# Substitutions in a nanobody against a Streptomyces DUF2004 domain-containing protein

Target, the DUF2004 domain-containing protein: MLLLGTGDRVQARRLLPRLRRAVEDSAVLQQRAVEAVVHRFSTAPPTEEELTQSHADLLLDTVVVDDEREVVLHLNDSCGEHIMDGYWPAVRFDAQNQVADVTIET

Starting nanobody, numbered sequentially along the chain: EVQLVESGGGLVQTGGSLRLSCTASGSTFIPLYMGWYRQVPGTQYELVAGILVNGVTKYEDSVKGRFTISRDNAKNTLYLQMNSLKPEDTGMYYCAGKVLLLRSLSWGQGTQVTVSS

Predicted starting complex, target first:
């Protein structure tokens, strides 16, 4: 899913270029997002097998642009039970598509 | 697979306090979610309190203000501070956790909490 973080038509037009670029770069962004989540929530460097499994299980769900420079990728959390109304990993990228933050969203 | 081991249960008087602990092991991943569940015989499990890796919490209404959930991510340990205990808090308390790459909750064996009048 692709989302703009605004209901304002003028602001939406200003955000569209960043969304388009994120779509064009989505393979790289998804790869970086999965790796960032795995490293953030691991106690040790992940093995090659763990990284391969993570790429299979952490799927891109939503691309959100709420700023002209940054983009957020929401991943499938692979959790079958959601006792807190769901939660998912999210990765924020700066204007250079580098990881700026890794969070758990609800 | 993730192993969860609870401790800290016991017998206390009404109005007393207990602190439960649960340690997660067997995975390189930090649990994204941990929670405390309880069951009295003949009933379904109910959530007592849950906490996400980022510290966001949720409590069952009957325990709000009396129970505090916390976690130490460096030690992979979950805590439940139970104050102002009542007889209706009596039950088997289970730790549950969800780690990255596992699709279901993992469960501990439980620790008994008994609150006497």
């Amino acid at each position: 899913m692709l989302l703009l973080g605004t209901g304002d038509r003028v602001q939406a037009r200003r955000l569209l270029p960043r969304l388009r670029r994120a779509v064009e770069d989505s393979a790289v962004l998804q790869q970086r997002a999965v790796e960032a989540v795995v490293h953030r929530f691991s106690t040790a460097p992940p093995t090659e097998e763990e990284l391969t499994q993570s790429h299979a299980d952490l799927l891109l769900d939503t691309v959100v642009v709420d700023d002209e420079r940054e983009v957020v990728l929401h991943l499938n959390d692979s959790c079958g039970e959601h006792i807190m109304d769901g939660y998912w990993p999210a990765v924020r990228f700066d204007a250079q598509n580098q990881v700026a933050d890794v969070t758990i969203e609800t | 697979e993730v192993q969860l081991v609870e401790s800290g249960g016991g017998l206390v008087q009404t109005g007393g306090s207990l602190r439960l602990s649960c340690t997660a092991s067997g995975s390189t991943f930090i649990p994204l979610y941990m929670g405390w569940y309880r069951q009295v015989p003949g009933t379904q499990y109910e959530l007592v309190a849950g906490i996400l890796v980022n510290g966001v919490t949720k409590y069952e209404d009957s325990v709000k203000g009396r129970f505090t959930i916390s976690r130490d991510n460096a030690k992979n340990t979950l805590y439940l501070q139970m104050n102002s205990l009542k007889p209706e808090d009596t039950g088997m308390y289970y730790c549950a956790g969800k780690v990255l790459l596992l699709r279901s909750l993992s469960w501990g064996q439980g620790t008994q909490v008994t609150v006497s009048s």

All structures and effects on binding were computational predictions, not measurements.

## Lys58Arg

The binder's Lys58, in CDR2, grazed target Met84 and Asp85. Arginine was predicted to be tolerated, without benefit, and the starting design remained the parent. It lay more closely against Met84, while binder Leu101 exchanged target Asp57 for Glu50.

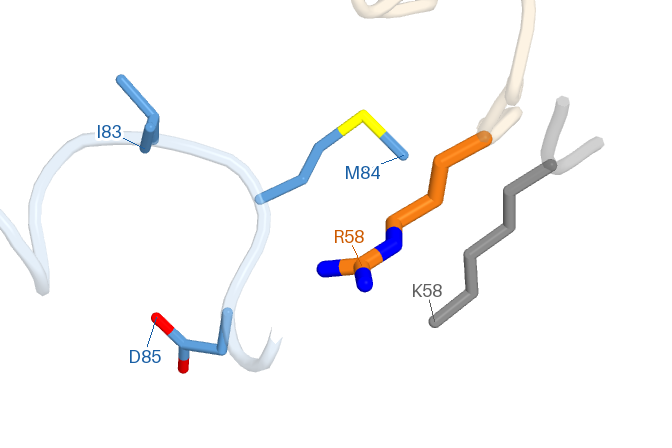
Lys58Arg near target Met84 and Asp85, with the old side chain gray, the new one orange and target residues blue. Here and below, any dashes link polar atoms that lie close in one sampled model; the text follows the consensus of the predictions, so the two can differ.

## Thr28Asn

In CDR1, Thr28 hydrogen-bonded to target Thr43 and Glu50. Asparagine was predicted to improve binding and was carried forward. It kept those bonds, added others to Thr43 and the Ala44 backbone, and rested against Ala44. Its amide, both donor and acceptor, probably suited this loop's exposed polar groups.

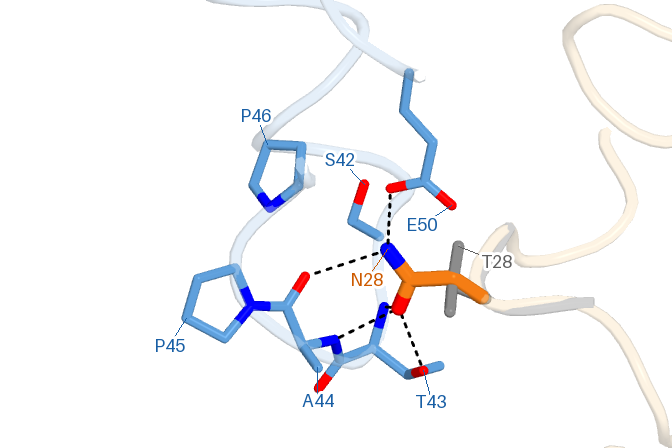
Thr28Asn beside target Thr43, Ala44 and Glu50.

## Leu101Lys

Leu101, in CDR3, lay along the target helix at Gln53, Ser54 and Asp57. The lysine variant was inferior by the score and was dropped. Lysine only brushed Glu50 and Asp57, suggesting that nearby acids could not compensate for the loss of leucine's close fit.

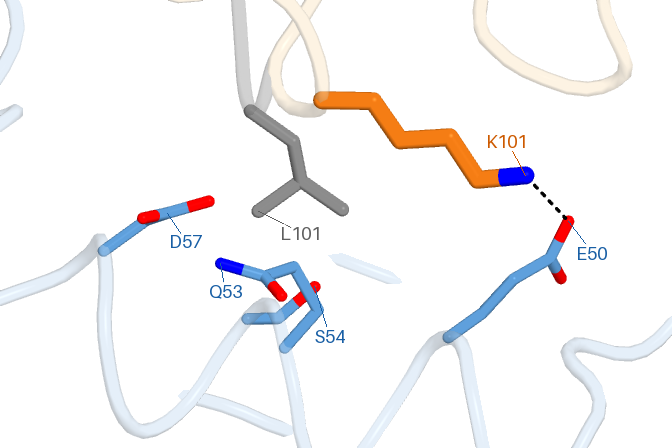
Leu101Lys near target Glu50, Gln53, Ser54 and Asp57.

## Val53Ile and Arg103Ile

Val53, in CDR2, contacted target Phe41 and Ile104, while Arg103, in CDR3, formed a salt bridge with target Asp57. The pair of isoleucines was expected to hurt and was not kept. Ile53 retained only Phe41, and Ile103 met Cys79 instead of Asp57. Either lost interaction could have been responsible.

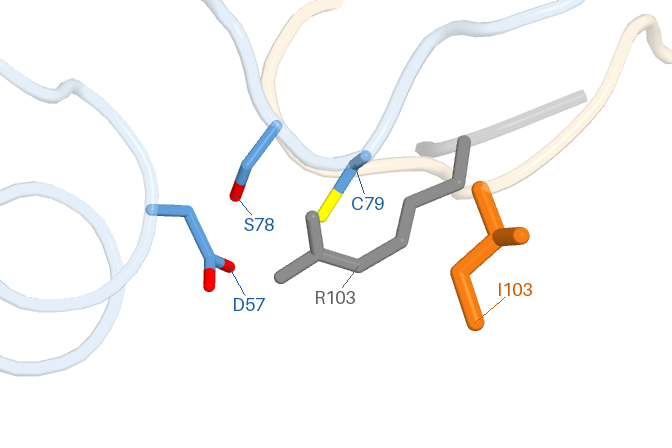
Arg103Ile near target Asp57, Ser78 and Cys79.

## Leu52Tyr and Val56Ile

Within CDR2, Leu52 sat against target Met84 and Tyr87, and Val56 skimmed Met84. Enlarging both was predicted to impair binding, so the parent stood. Tyr52 kept the same partners and Ile56 reached target Thr106, leaving the decline unexplained by the contacts.

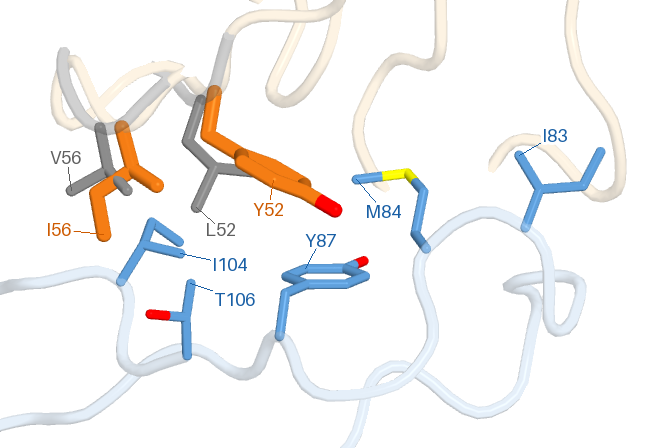
Leu52Tyr and Val56Ile with target Met84, Tyr87 and Thr106.

## Gly50Asn and Asn54Phe

Also in CDR2, Gly50 lay at the edge of target Met84, and Asn54 touched target Ile104 and hydrogen-bonded to its backbone. This trial was predicted to be severely damaging and was discarded. The complex could not be modelled reliably. Phenylalanine cannot form asparagine's side-chain hydrogen bond, but crowding at position 50 was also plausible.

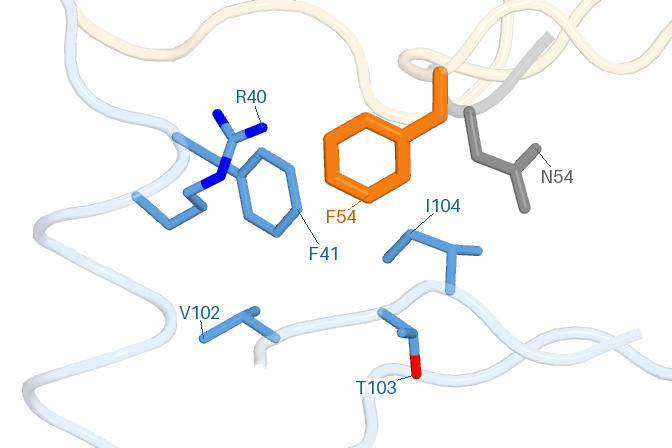
Asn54Phe near target Phe41, Thr103 and Ile104.

## Ser27Ile

Ser27, in CDR1, made only glancing contact with target Thr43. Isoleucine was expected to make little difference and was not adopted. It remained just as peripheral, and small gains and losses of contact elsewhere apparently balanced.

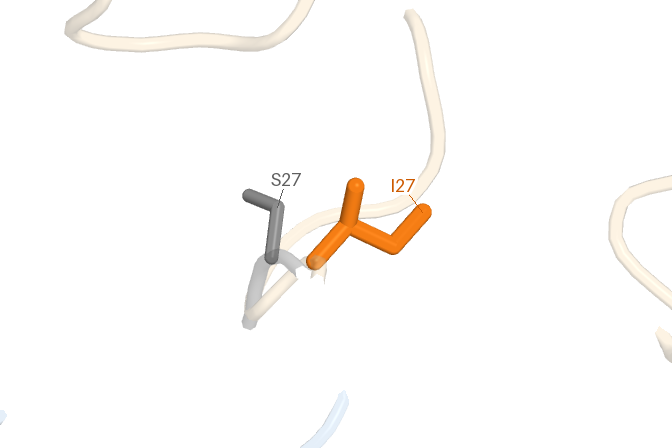
Ser27Ile, with no target residue near enough to be drawn.

## Leu102Gln

Leu102, in CDR3, had no consistent partner on the target. With glutamine, the design was expected to be a much stronger binder and became the parent. Gln102 itself merely brushed target Cys79, but binder Lys98 gained a hydrogen bond to the Cys79 backbone, and binder Leu32 and Leu101 reached target Ile104 and Leu58, respectively. The benefit was probably indirect, perhaps through a better-seated CDR3.

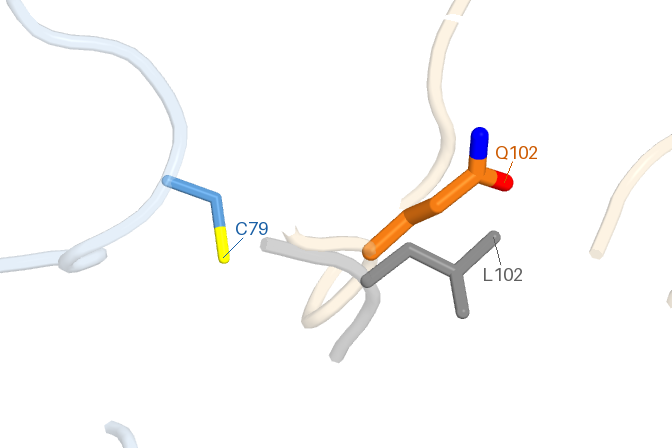
Leu102Gln beside target Cys79.

## Lys58Thr

In this parent, binder Lys58 rested on target Met84 and formed a salt bridge with Asp85. Threonine was expected to hurt, and lysine stayed. The short, neutral side chain kept Met84 but lost the salt bridge. Together with the earlier tolerance of arginine, this suggested a preference for a long, positive residue.

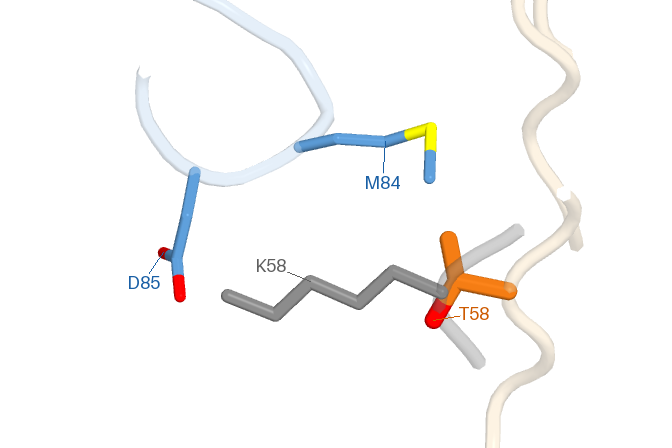
Lys58Thr beside target Met84 and Asp85.

## Phe29Asp and Lys58Phe

Phe29, in CDR1, contacted target Val38, Ser42 and Glu50, while binder Lys58 paired with target Asp85. The double substitution was predicted to impair binding greatly and was rejected. No dependable binding arrangement emerged. Replacing an aromatic ring with an acid near Glu50 may have been costly, as may removing the charge at position 58.

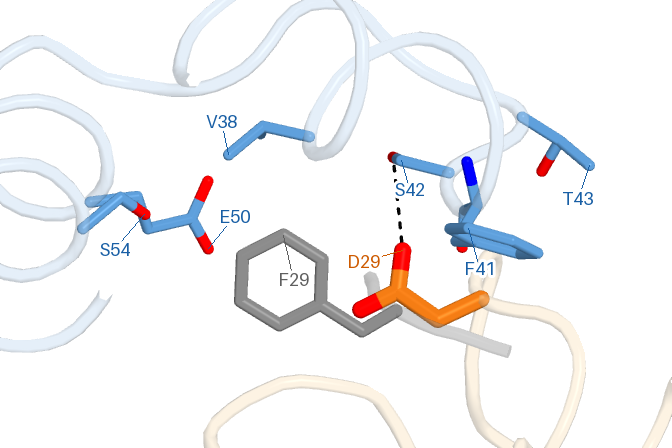
Phe29Asp among target Val38, Phe41, Ser42 and Glu50.

## Ile30Tyr and Leu101Glu

Ile30, in CDR1, held target Phe41 through side-chain contact and a backbone hydrogen bond. Binder Leu101 lay against target Gln53, Ser54 and Leu58. The variant was far inferior by the score and was set aside. Tyr30 kept its hold on Phe41 and spread onto Ser42 and Thr43, but binder Asn28 lost hydrogen bonds to Thr43 and Ala44. Glu101 sat close to the like-charged target Asp57. Disturbance of CDR1, charge repulsion or both could have accounted for the result.

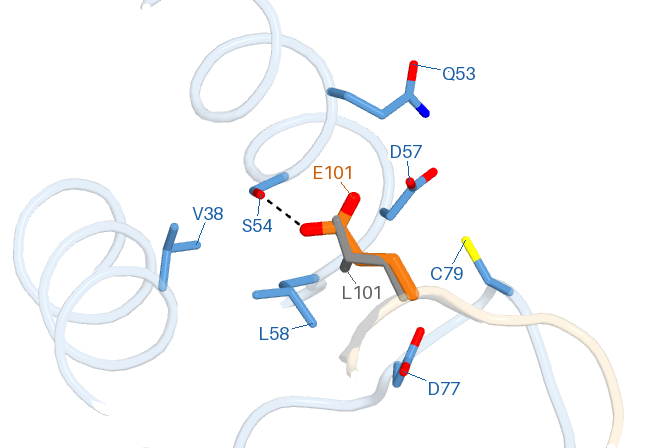
Leu101Glu near target Gln53, Ser54, Asp57 and Leu58.

## Val53Leu and Leu105Ile

Binder Val53 spanned target Phe41 and Ile104, and Leu105, in CDR3, touched target Ile83. Together the substitutions were predicted to be highly damaging, and neither was retained. Ile105 added contact with target Glu81, but Leu53 and binder Leu32 both lost Ile104, and the Lys58 salt bridge to target Asp85 disappeared. This trial alone could not apportion the effect.

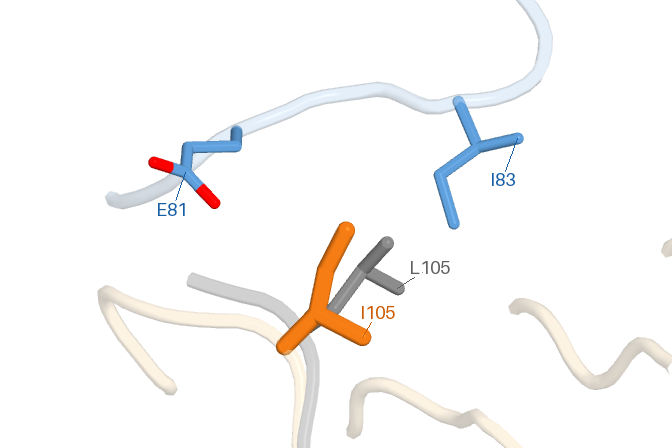
Leu105Ile beside target Glu81 and Ile83.

## Val53Leu

Binder Val53, between target Phe41 and Ile104, was next replaced on its own. Leucine was expected to give a much weaker binder, so valine remained. Leu53 and binder Leu32 again lost Ile104, and binder Lys98 parted from target Cys79. This substitution was thus sufficient to explain the previous result. Since isoleucine had also lost Ile104, the site probably had room only for a compact side chain.

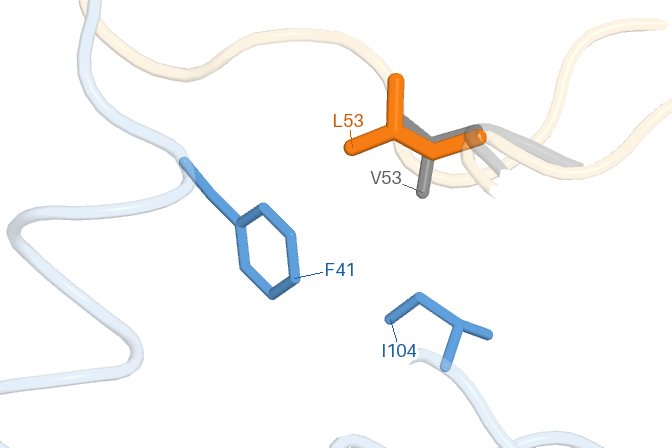
Val53Leu with target Phe41 and Ile104.

## Val56Thr and Lys98Tyr

Binder Val56 lightly touched target Met84. Lys98, in CDR3, contacted target Cys79 and Ile83 and hydrogen-bonded to the Cys79 backbone. The combination was predicted to be advantageous, and both substitutions entered the parent. Thr56 stayed marginal, near Met84 and Thr106. Tyr98 gave up the hydrogen bond but covered Asp77, Cys79, Ile83 and Tyr87, although binder Tyr33 lost Tyr87. The ring's broader coverage was a plausible cause, but neither substitution was tested alone.

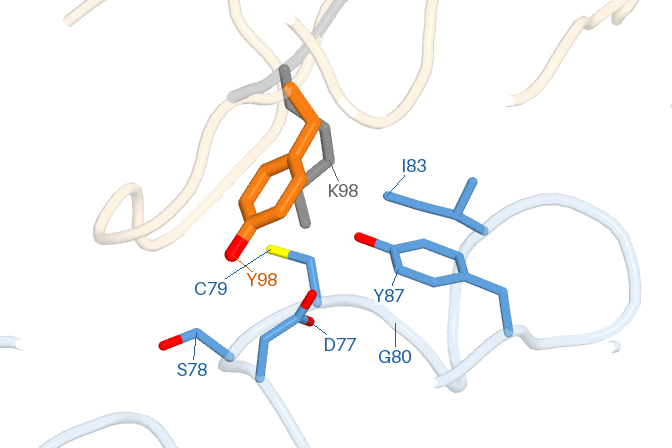
Lys98Tyr among target Asp77, Cys79, Ile83 and Tyr87.

## Tyr33Leu and Gly50Glu

Tyr33, in CDR1, lay over target Ile83 and Met84, with binder Gly50 just within reach of Met84. Changing both was expected to hurt considerably, and the parent was kept. Leu33 lost Ile83. Glu50 of the binder hydrogen-bonded to target Tyr87, but its CDR2 neighbors loosened: Leu52 left Met84, Val53 left Ile104, and Asn54 lost its bond to Ile104. A side chain at position 50 may have displaced CDR2, though the missing aromatic ring could also have mattered.

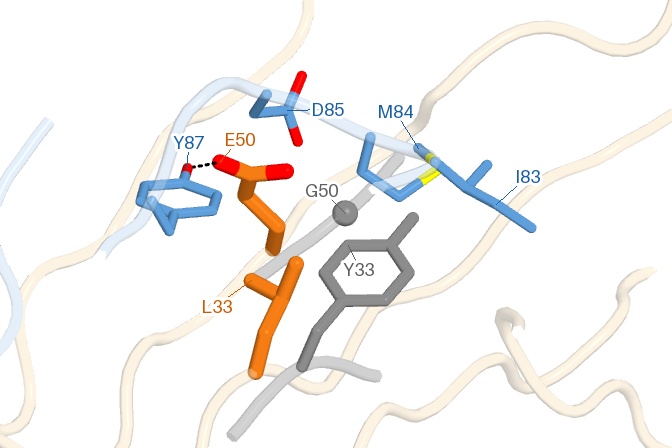
Tyr33Leu and Gly50Glu near target Ile83, Met84 and Tyr87.

## Thr56Val and Leu101Arg

Binder Thr56 skirted target Met84 and Thr106, and Leu101 ran along target Glu50, Gln53, Ser54 and Asp57. This pair was predicted to impair binding sharply and was not carried forward. Val56 only grazed Met84. Arg101 lost Glu50 but formed a hydrogen bond with Gln53 and a salt bridge with Asp57, while binder Asn28 drew away from target Ala44. The contacts did not readily explain so large a decline. It matched the other trials with a charge at position 101, although the return to valine may have contributed.

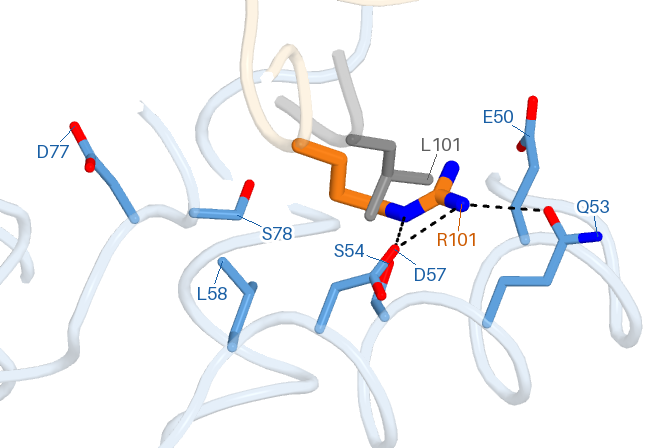
Leu101Arg near target Glu50, Gln53, Ser54 and Asp57.

## The resulting design and the target's preferences

The best design combined Thr28Asn, Val56Thr, Lys98Tyr and Leu102Gln. It had a confidently modelled interface and was predicted to bind far better than the starting nanobody.

Final sequence: EVQLVESGGGLVQTGGSLRLSCTASGSNFIPLYMGWYRQVPGTQYELVAGILVNGTTKYEDSVKGRFTISRDNAKNTLYLQMNSLKPEDTGMYYCAGYVLLQRSLSWGQGTQVTVSS

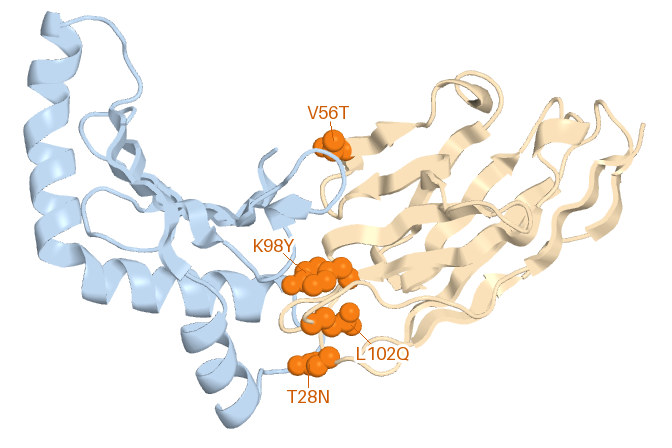
The final complex, with the target pale blue, the binder pale orange and side chains that differ from the start as orange spheres.

In CDR1, the predictions favored an amide at position 28 for hydrogen bonding to target Thr43, Ala44 and Glu50. Hydrophobic Phe29, Ile30, Leu32 and Tyr33 covered target Val38, Phe41, Tyr87, Ile83 and Met84. In CDR2, they favored Leu52 against target Met84 and Tyr87, compact Val53 between Phe41 and Ile104, Asn54 bonded to the Ile104 backbone, and a long, positive residue at 58 near Asp85.

In CDR3, the preferred design placed aromatic Tyr98 over target Cys79, Ile83 and Tyr87, leucines at 100 and 101 along the target's helices, and polar glutamine at the largely noncontacting position 102.

The predictions argued against enlarging binder Val53 or removing the charge at 58. They also disfavored a charged residue at 101, despite the acids nearby, and any replacement tried for Gly50, although much of that evidence came from paired substitutions.